# Mutating a nanobody against a TrmB-type domain

The target was a transcription regulator TrmB N-terminal domain-containing protein from the TACK group of archaea, possibly represented here by a single domain.

Target sequence: MAKAANIKRKIQEEELLQILKEKGPLTRTELMEITGVPRTTLYDKLVKLILKGKVRKVPVKGNGRGRPKVYYEVVS

Starting nanobody (VHH): QVKLQESGGGLVQPGGSLRLSCASSVPLSSLSRLGWYRQAPGKQRELVAGISRRGYTNYADSVKGRFTISRDDAKNTVFLQMNSLTTEDTAVYYCNALLISGGYAEDYWGQGTQVTVSS

This is the structural model for those sequences.
């Protein structure tokens, strides 16, 4: 029996970057649907790609009340 | 500043076809995503088909295999070819464009074109 038998689904930063290159720009919800990766794990990977300058976070301008919708896209 | 104008809607019999067009006031290459949405009476607006700047397409499951999105950058026009139409496809169809500029995204919508599938 393996201690890591329930290793969480992981996504490599490069895999996530490739998805954004092919299908982007995408919201976090859309990325969750495509990848099956938990929201917090996905966010952590997106932050790393943003800090590396490979992805940018793009909010939708003034879309009424509530939290603005946000897209992620490749910086190329 | 992006103006979108749909055309090609109308009345069609079940099993028929229609081609929708969406003319853009700006080059399509300047837009980040293009797509078609639809809204039937009493239902929420839903994505029908999208096309990325890089040419990748995606479709709602209900239209996959029957509808084809395409773009003609020389004409600044996005198309939706709709085949094998059923009454379930009756809706107002909206062209949508996403522009990302200056750190912000903006959605632009056309006025919509009615598609009615009825015998």
């Amino acid at each position: 029996m393996a201690k890591a038998a329930n290793i969480k689904r992981k996504i490599q930063e490069e895999e996530l970057l490739q998805i954004l290159k092919e299908k982007g720009p995408l919201t976090r919800t859309e990325l969750m649907e495509i990848t099956g990766v938990p929201r917090t794990t996905l966010y952590d990977k997106l932050v790393k790609l943003i800090l590396k300058g490979k992805v940018r976070k793009v909010p939708v301008k003034g879309n009424g009340r509530g939290r603005p919708k946000v897209y992620y896209e490749v910086v190329s | 500043q992006v103006k979108l104008q749909e055309s090609g809607g109308g009345l069609v019999q079940p099993g028929g076809s229609l081609r929708l067009s969406c003319a853009s006031s700006v080059p399509l290459s300047s837009l980040s995503r293009l797509g078609w949405y639809r809204q039937a009476p009493g239902k929420q607006r839903e994505l029908v088909a999208g096309i990325s700047r890089r040419g990748y397409t995606n479709y709602a499951d209900s239209v996959k295999g029957r509808f084809t999105i395409s773009r003609d950058d020389a004409k600044n026009t996005v198309f939706l070819q709709m085949n094998s139409l059923t009454t379930e496809d009756t809706a107002v169809y909206y062209c949508n464009a996403l522009l990302i500029s200056g750190g912000y995204a903006e959605d632009y919508w056309g006025q919509g074109t009615q598609v009615t599938v009825s015998s």

The site on the target had two adjoining parts. One was formed by helical Glu22, Lys23, Glu30, Glu33 and Ile34, together with the loop from Gly24 to Leu26. The other comprised strand residues Val58, Pro59, Tyr71 and Glu73, with Val60, Lys61 and Lys69 in loops. The nanobody's CDR1 and CDR2 faced the first part, while CDR3 reached from the target's Pro25 across the second. Residues are numbered sequentially along each chain, without an antibody numbering scheme.

All structures and binding effects described here were computed, and none was measured. Each design was made from, and compared with, the best one so far, called the reference.

## Design 1: Leu98Trp + Glu106Asp

With Leu98Trp + Glu106Asp, both in CDR3, the nanobody was a poorer predicted binder than the starting design. Leu98 had packed against the target's Pro25 and Tyr71, and Glu106 against the target's Lys61. The variant could not be placed reliably, so its contacts were unknown. Tryptophan adds considerable bulk and aspartate shortens the acid's reach, and either might have been responsible.

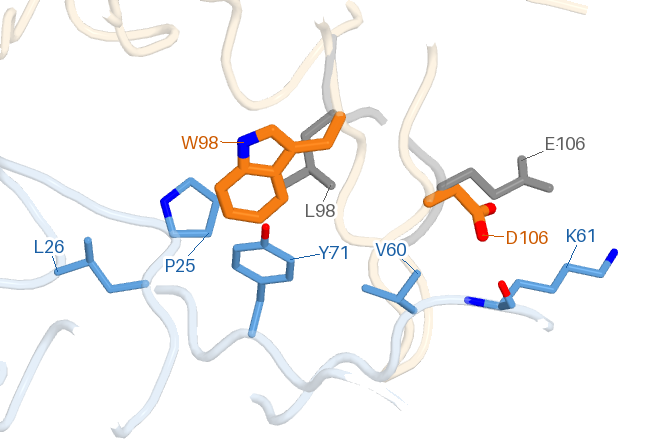
Leu98Trp + Glu106Asp laid onto the earlier design's pose, with old side chains gray, new ones orange and target residues blue, including Pro25, Lys61 and Tyr71. The close-ups each come from a single predicted structure, whose polar contacts are dashed; a bond that most other predictions lack is treated as absent in the text.

## Design 2: Leu98Arg + Ala105Thr

The pair Leu98Arg + Ala105Thr was computed to be unfavorable. In the reference, CDR3's Ala105 formed backbone-to-backbone hydrogen bonds with the target's Pro59 and Lys61 and lay against its Val60 and Tyr71. No dependable binding mode emerged for the variant. A long, charged arginine seemed ill suited to leucine's nonpolar surroundings, although the larger threonine could also have interfered.

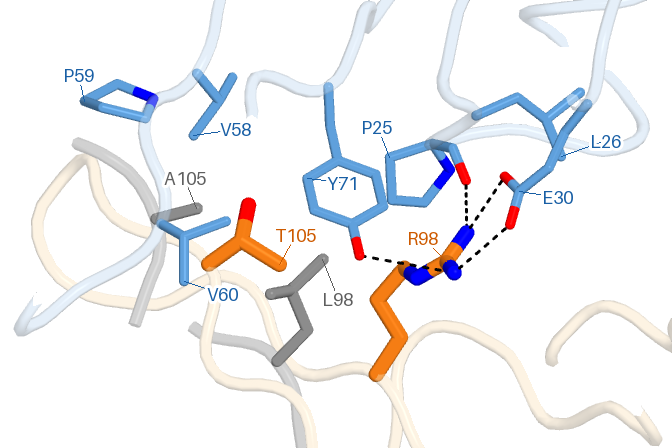
Leu98Arg + Ala105Thr, with target residues including Pro25, Pro59, Val60 and Tyr71.

## Design 3: Arg54Asp + Asp107Glu

Arg54Asp + Asp107Glu was predicted to improve binding greatly, and this design became the reference. In CDR3, Asp107 had only grazed the target's Val60 and Tyr71. Glu107, one methylene longer, packed against both and against the target's Lys69, forming a salt bridge with Lys69 and a hydrogen bond to Tyr71. The extra length apparently brought the carboxylate within reach of its partners.

In CDR2, Arg54 had brushed the target's Lys21, whereas Asp54 made no persistent contact. Removing a positive charge near that lysine may have helped too, and the two contributions were not separated.

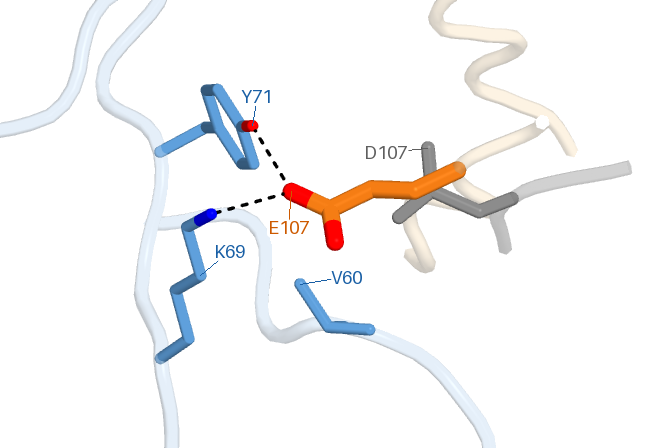
Asp107Glu beside the target's Val60, Lys69 and Tyr71.

## Design 4: Thr57Ile + Leu98Tyr

The design carrying Thr57Ile + Leu98Tyr was expected to be a much weaker binder. CDR2's Thr57 had made only marginal contact with the target's Lys23, while Leu98 sat against the target's Pro25 and Tyr71. The variant's position on the target was uncertain. Crowding by the tyrosine ring was plausible, but this pair alone could not establish it.

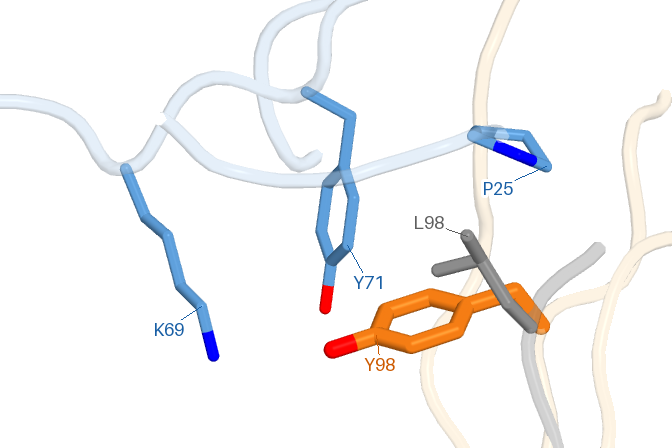
Leu98Tyr laid onto the earlier design's pose, near the target's Pro25, Lys69 and Tyr71.

## Design 5: Tyr56Thr + Leu98Met

Together, Tyr56Thr + Leu98Met were computed to be strongly unfavorable. Met98 kept leucine's contacts with the target's Pro25 and Tyr71. In CDR2, however, Tyr56 had rested on the target's Glu22, which the shorter Thr56 scarcely reached. Losing that packing offered one explanation, and methionine's greater flexibility may have carried a cost of its own.

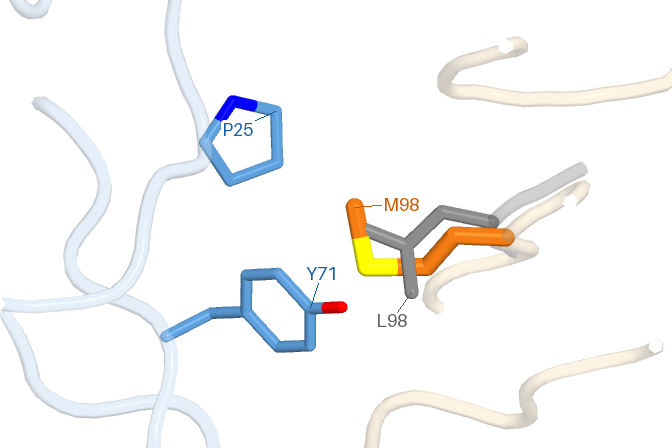
Leu98Met with the target's Pro25 and Tyr71.

## Design 6: Leu98Tyr

On its own, Leu98Tyr was predicted to impair binding severely. Leucine's packing on the target's Pro25 and Tyr71 gave way to a complex that could not be modelled with confidence. This mutation was therefore enough to produce a loss like that of Design 4. Along with the tryptophan and arginine designs, it suggested limited room at binder position 98.

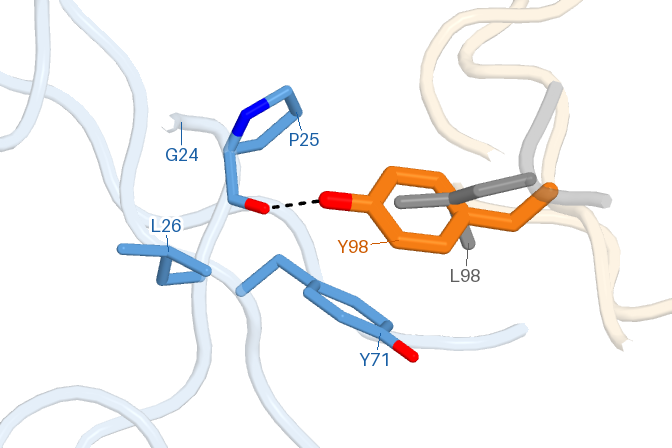
Leu98Tyr near the target's Gly24, Pro25, Leu26 and Tyr71.

## Design 7: Ser32Ala + Leu98Ile

Ser32Ala + Leu98Ile gave a better predicted binder, and both mutations were carried forward in the new reference. In the preceding reference, CDR1's Ser32 had only skimmed the target's Gly24 and Pro25, whereas Ala32 packed on Pro25. A methyl group is a reasonable partner for proline's nonpolar ring.

Ile98 kept contact with the target's Tyr71 but no longer packed on Pro25, and the binder's Asn58 lost its contact with the target's Ile34. The gain thus came despite some lost packing. Isoleucine preserved leucine's size and hydrophobicity in a different shape, but neither mutation could be credited alone.

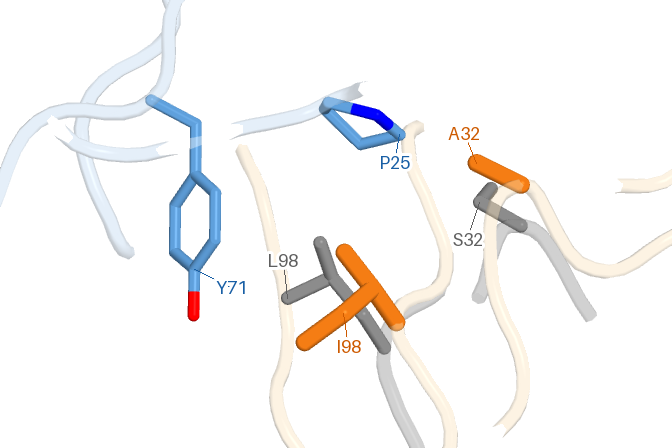
Ser32Ala + Leu98Ile with the target's Pro25 and Tyr71.

## Design 8: Ala32Thr + Ala105Thr

Replacing two alanines, Ala32Thr + Ala105Thr, produced a far poorer predicted binder. Thr32 still packed on the target's Pro25. Thr105 retained alanine's backbone hydrogen bonds and packing, and added a hydrogen bond to the backbone of the target's Val58. Elsewhere, the binder's Asn58 and Glu107 gained packing on the target's Ile34 and Val60, respectively, while the binder's Arg33 stopped packing on Pro25.

These contacts did not readily explain so large a loss. The branched threonines may have strained a close fit, so that an additional hydrogen bond brought no net benefit.

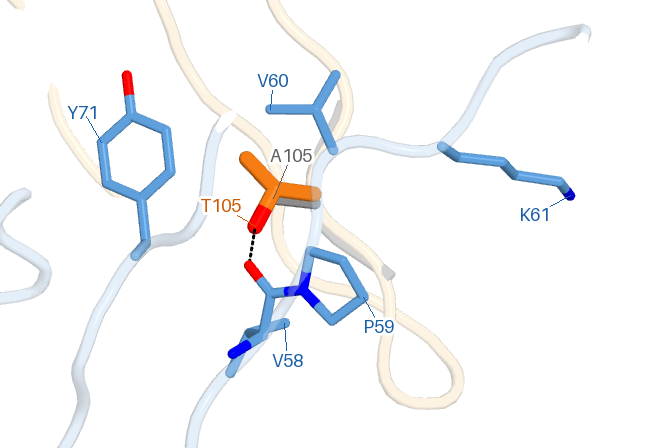
Ala105Thr alongside the target's Val58, Pro59, Val60, Lys61 and Tyr71.

## Design 9: Ala105Ser + Glu107Gln

Ala105Ser + Glu107Gln was expected to make the nanobody a much weaker binder. No reliable pose was obtained. Glutamine has nearly the shape of glutamate but lacks the charge needed for the salt bridge with the target's Lys69. Serine introduced a hydroxyl where alanine's methyl had met the target's Val60 and Tyr71. Either change could have unsettled this stretch of CDR3.

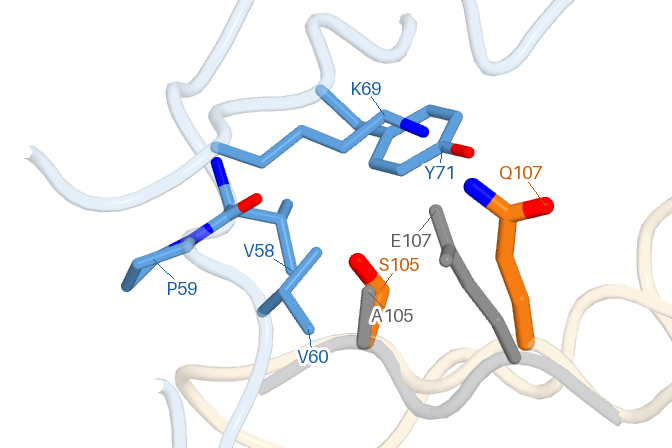
Ala105Ser + Glu107Gln laid onto the earlier design's pose, near the target's Val60, Lys69 and Tyr71.

## Design 10: Arg33Tyr + Ile98Leu

The combination Arg33Tyr + Ile98Leu was computed to be highly unfavorable. CDR1's Arg33 had packed on the target's Pro25, hydrogen-bonded to its backbone and formed a salt bridge with the target's Glu30. Ile98 had packed on the target's Tyr71. The variant had no well-defined placement. Because leucine had been accommodated in earlier references, the loss of arginine was the likelier main cause.

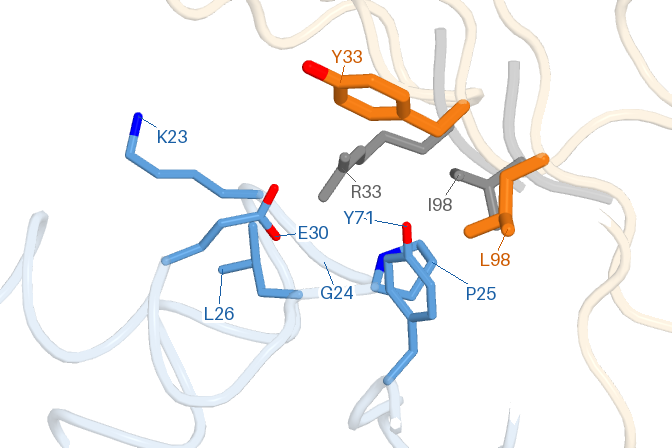
Arg33Tyr + Ile98Leu, with target residues including Pro25, Glu30 and Tyr71.

## Design 11: Arg33Asn + Tyr104Phe

A large impairment of binding was predicted for Arg33Asn + Tyr104Phe. Asn33 preserved both the packing on the target's Pro25 and the hydrogen bond to its backbone, but the salt bridge with the target's Glu30 disappeared. In CDR3, Phe104 lay against the target's Pro59 and Lys61 as tyrosine had. The contacts pointed to the missing charge pair, without excluding a role for the tyrosine hydroxyl.

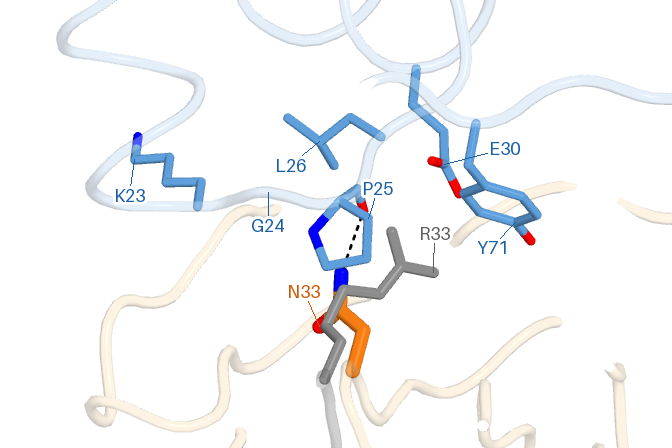
Arg33Asn, with target residues including Pro25, Leu26 and Glu30.

## Design 12: Asn58Phe

Asn58Phe, in CDR2, was predicted to improve binding, and the design became the reference. Asparagine had packed only on the target's Lys23. Phenylalanine kept that contact and extended to the target's Leu26 and Ile34. Its ring probably suited the nonpolar patch formed by those two side chains and the lysine's hydrocarbon stem.

The effect spread beyond the mutated residue. The binder's Ser52 gained a hydrogen bond to the backbone of the target's Glu22 and packed on Lys23, and the binder's Glu107 gained packing on the target's Val60.

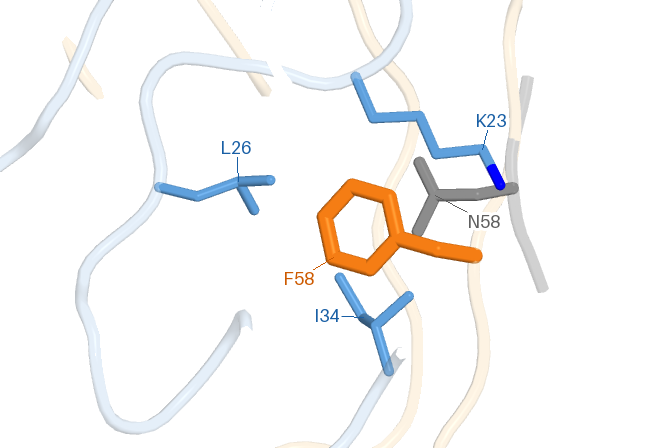
Asn58Phe with the target's Lys23, Leu26 and Ile34.

## Design 13: Tyr56His

Tyr56His left predicted binding essentially unchanged, and the reference kept its tyrosine. Histidine packed on the target's Glu22 just as tyrosine had. Considered alongside the threonine in Design 5, this suggested that a flat ring able to reach Glu22 mattered more than the ring's exact identity.

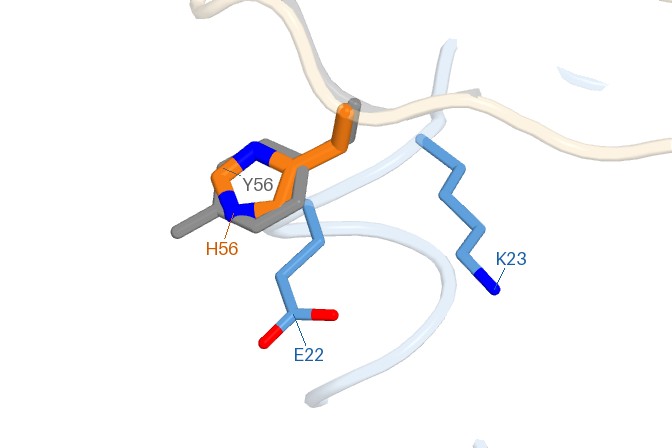
Tyr56His beside the target's Glu22 and Lys23.

## Design 14: Phe58Trp

With Phe58Trp, the design was a poorer predicted binder. Tryptophan touched the same target residues as phenylalanine, namely Lys23, Leu26 and Ile34, so the contacts did not account for the difference. The larger indole found no new partner and may have fitted the patch less comfortably.

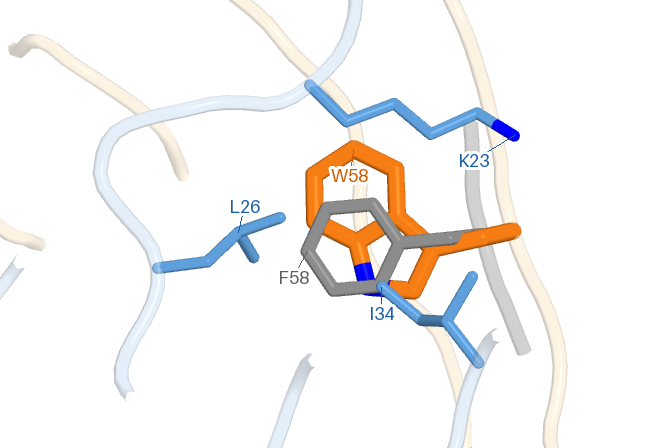
Phe58Trp with the target's Lys23, Leu26 and Ile34.

## Design 15: Ser52Asp + Tyr104Arg

Ser52Asp + Tyr104Arg was computed to be very unfavorable. Ser52 had hydrogen-bonded to the backbone of the target's Glu22 and packed on its Lys23, but Asp52 made only glancing contact with those residues and the target's Gly24. Aspartate cannot normally donate a hydrogen bond as serine does, and it brought a negative charge near Glu22. Arg104 retained packing on the target's Pro59 and Lys61, though it placed a positive charge beside that lysine. Both mutations therefore had plausible costs.

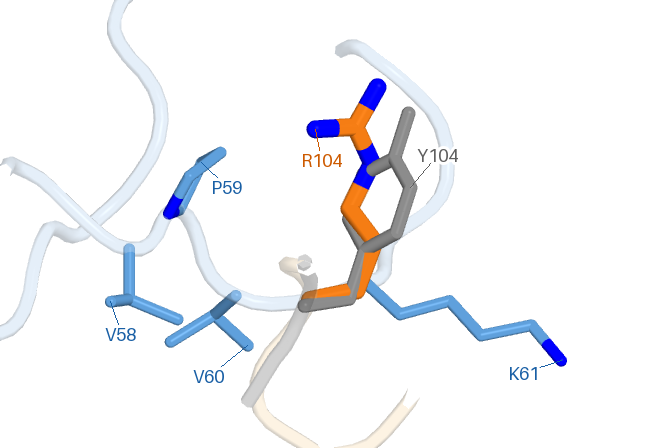
Tyr104Arg alongside the target's Val58, Pro59, Val60 and Lys61.

## Design 16: Arg33Tyr

Introduced alone, Arg33Tyr yielded a design expected to be a far weaker binder. The model no longer settled on a trustworthy pose. Tyrosine could not reproduce arginine's salt bridge with the target's Glu30, and its rigid ring may have fitted poorly by the target's Pro25. This isolated position 33 as sensitive and supported the reading of Design 10.

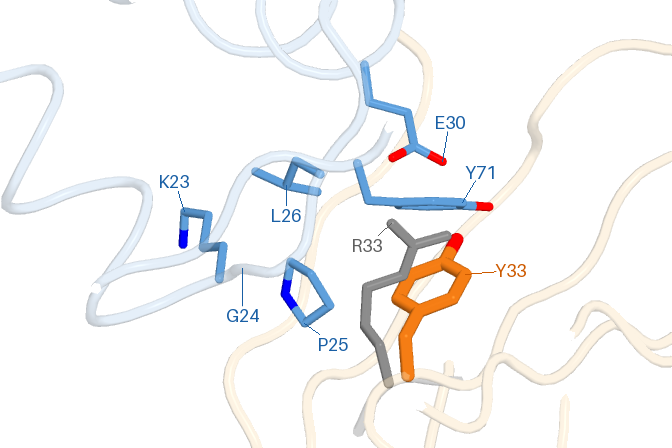
Arg33Tyr, with target residues including Gly24, Pro25 and Glu30.

## Design 17: Tyr56Lys + Glu107Trp

Tyr56Lys + Glu107Trp was predicted to impair binding sharply. The binding mode was unresolved, leaving no evidence that Lys56 paired with the target's Glu22, on which tyrosine had packed. Tryptophan removed the carboxylate that had engaged the target's Lys69 and Tyr71 and added substantial bulk. As in Design 9, losing Glu107 accompanied a large predicted loss, but again alongside a second mutation.

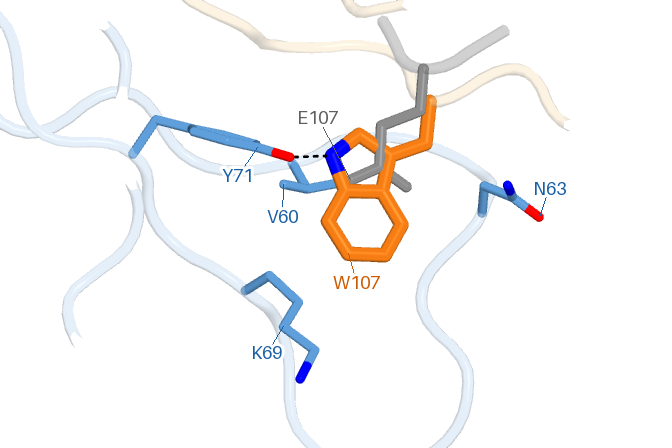
Glu107Trp near the target's Val60, Asn63, Lys69 and Tyr71.

## Design 18: Arg33Val + Tyr104Met

The nanobody bearing Arg33Val + Tyr104Met was a much poorer predicted binder. Val33 still packed on the target's Pro25, but lost both the hydrogen bond to its backbone and the salt bridge with the target's Glu30. Met104 maintained contact with the target's Pro59 and Lys61. Every replacement of Arg33 had removed its positive charge, making that the simplest shared explanation, although methionine may also have contributed here.

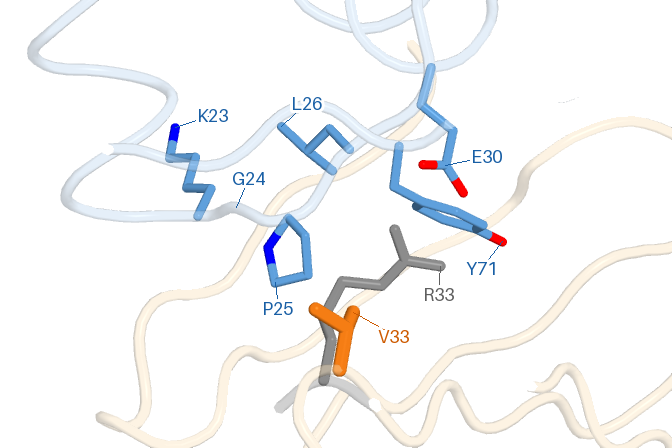
Arg33Val, with target residues including Pro25, Leu26 and Glu30.

## The final design

The best design overall was Design 12, carrying Ser32Ala + Arg54Asp + Asn58Phe + Leu98Ile + Asp107Glu.

Final sequence: QVKLQESGGGLVQPGGSLRLSCASSVPLSSLARLGWYRQAPGKQRELVAGISRDGYTFYADSVKGRFTISRDDAKNTVFLQMNSLTTEDTAVYYCNAILISGGYAEEYWGQGTQVTVSS

It was a far better predicted binder than the starting nanobody, and its interface was modelled with confidence. That interface also included a hydrogen bond from the binder's framework Tyr37 to the target's Glu30, and a salt bridge between the binder's Glu106 and the target's Lys61.

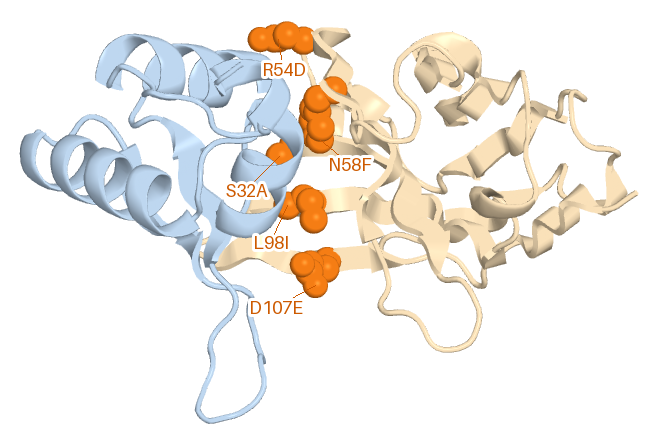
The whole final complex, with the target pale blue, the binder pale orange and side chains that differ from the start shown as orange spheres.

## What this target wants from a binder

The predictions favored a long, charged side chain at each part of the site: binder Arg33 reaching the target's Glu30 and the Pro25 backbone, and binder Glu107 reaching the target's Lys69 and Tyr71. The evidence for arginine included a single mutation, while that for glutamate came entirely from pairs.

Around these anchors, the models preferred closely sized packing. Binder Phe58 covered the target's Lys23, Leu26 and Ile34, and either tyrosine or histidine at binder position 56 served against the target's Glu22. The best design placed Ala32 and Ile100 on the target's Pro25, Ile98 on its Tyr71 and Tyr104 on its Pro59 and Lys61. Binder Ser52 and Ala105 supplied hydrogen bonds to the target's backbone from small residues.

The clearest things to avoid in the binder were tyrosine at positions 33 and 98, and enlarging Phe58 to tryptophan. Paired mutations also argued, less directly, against other uncharged residues at 33 or 107, tryptophan or arginine at 98, aspartate at 52, and threonine at 32 or a hydroxyl-bearing side chain at 105.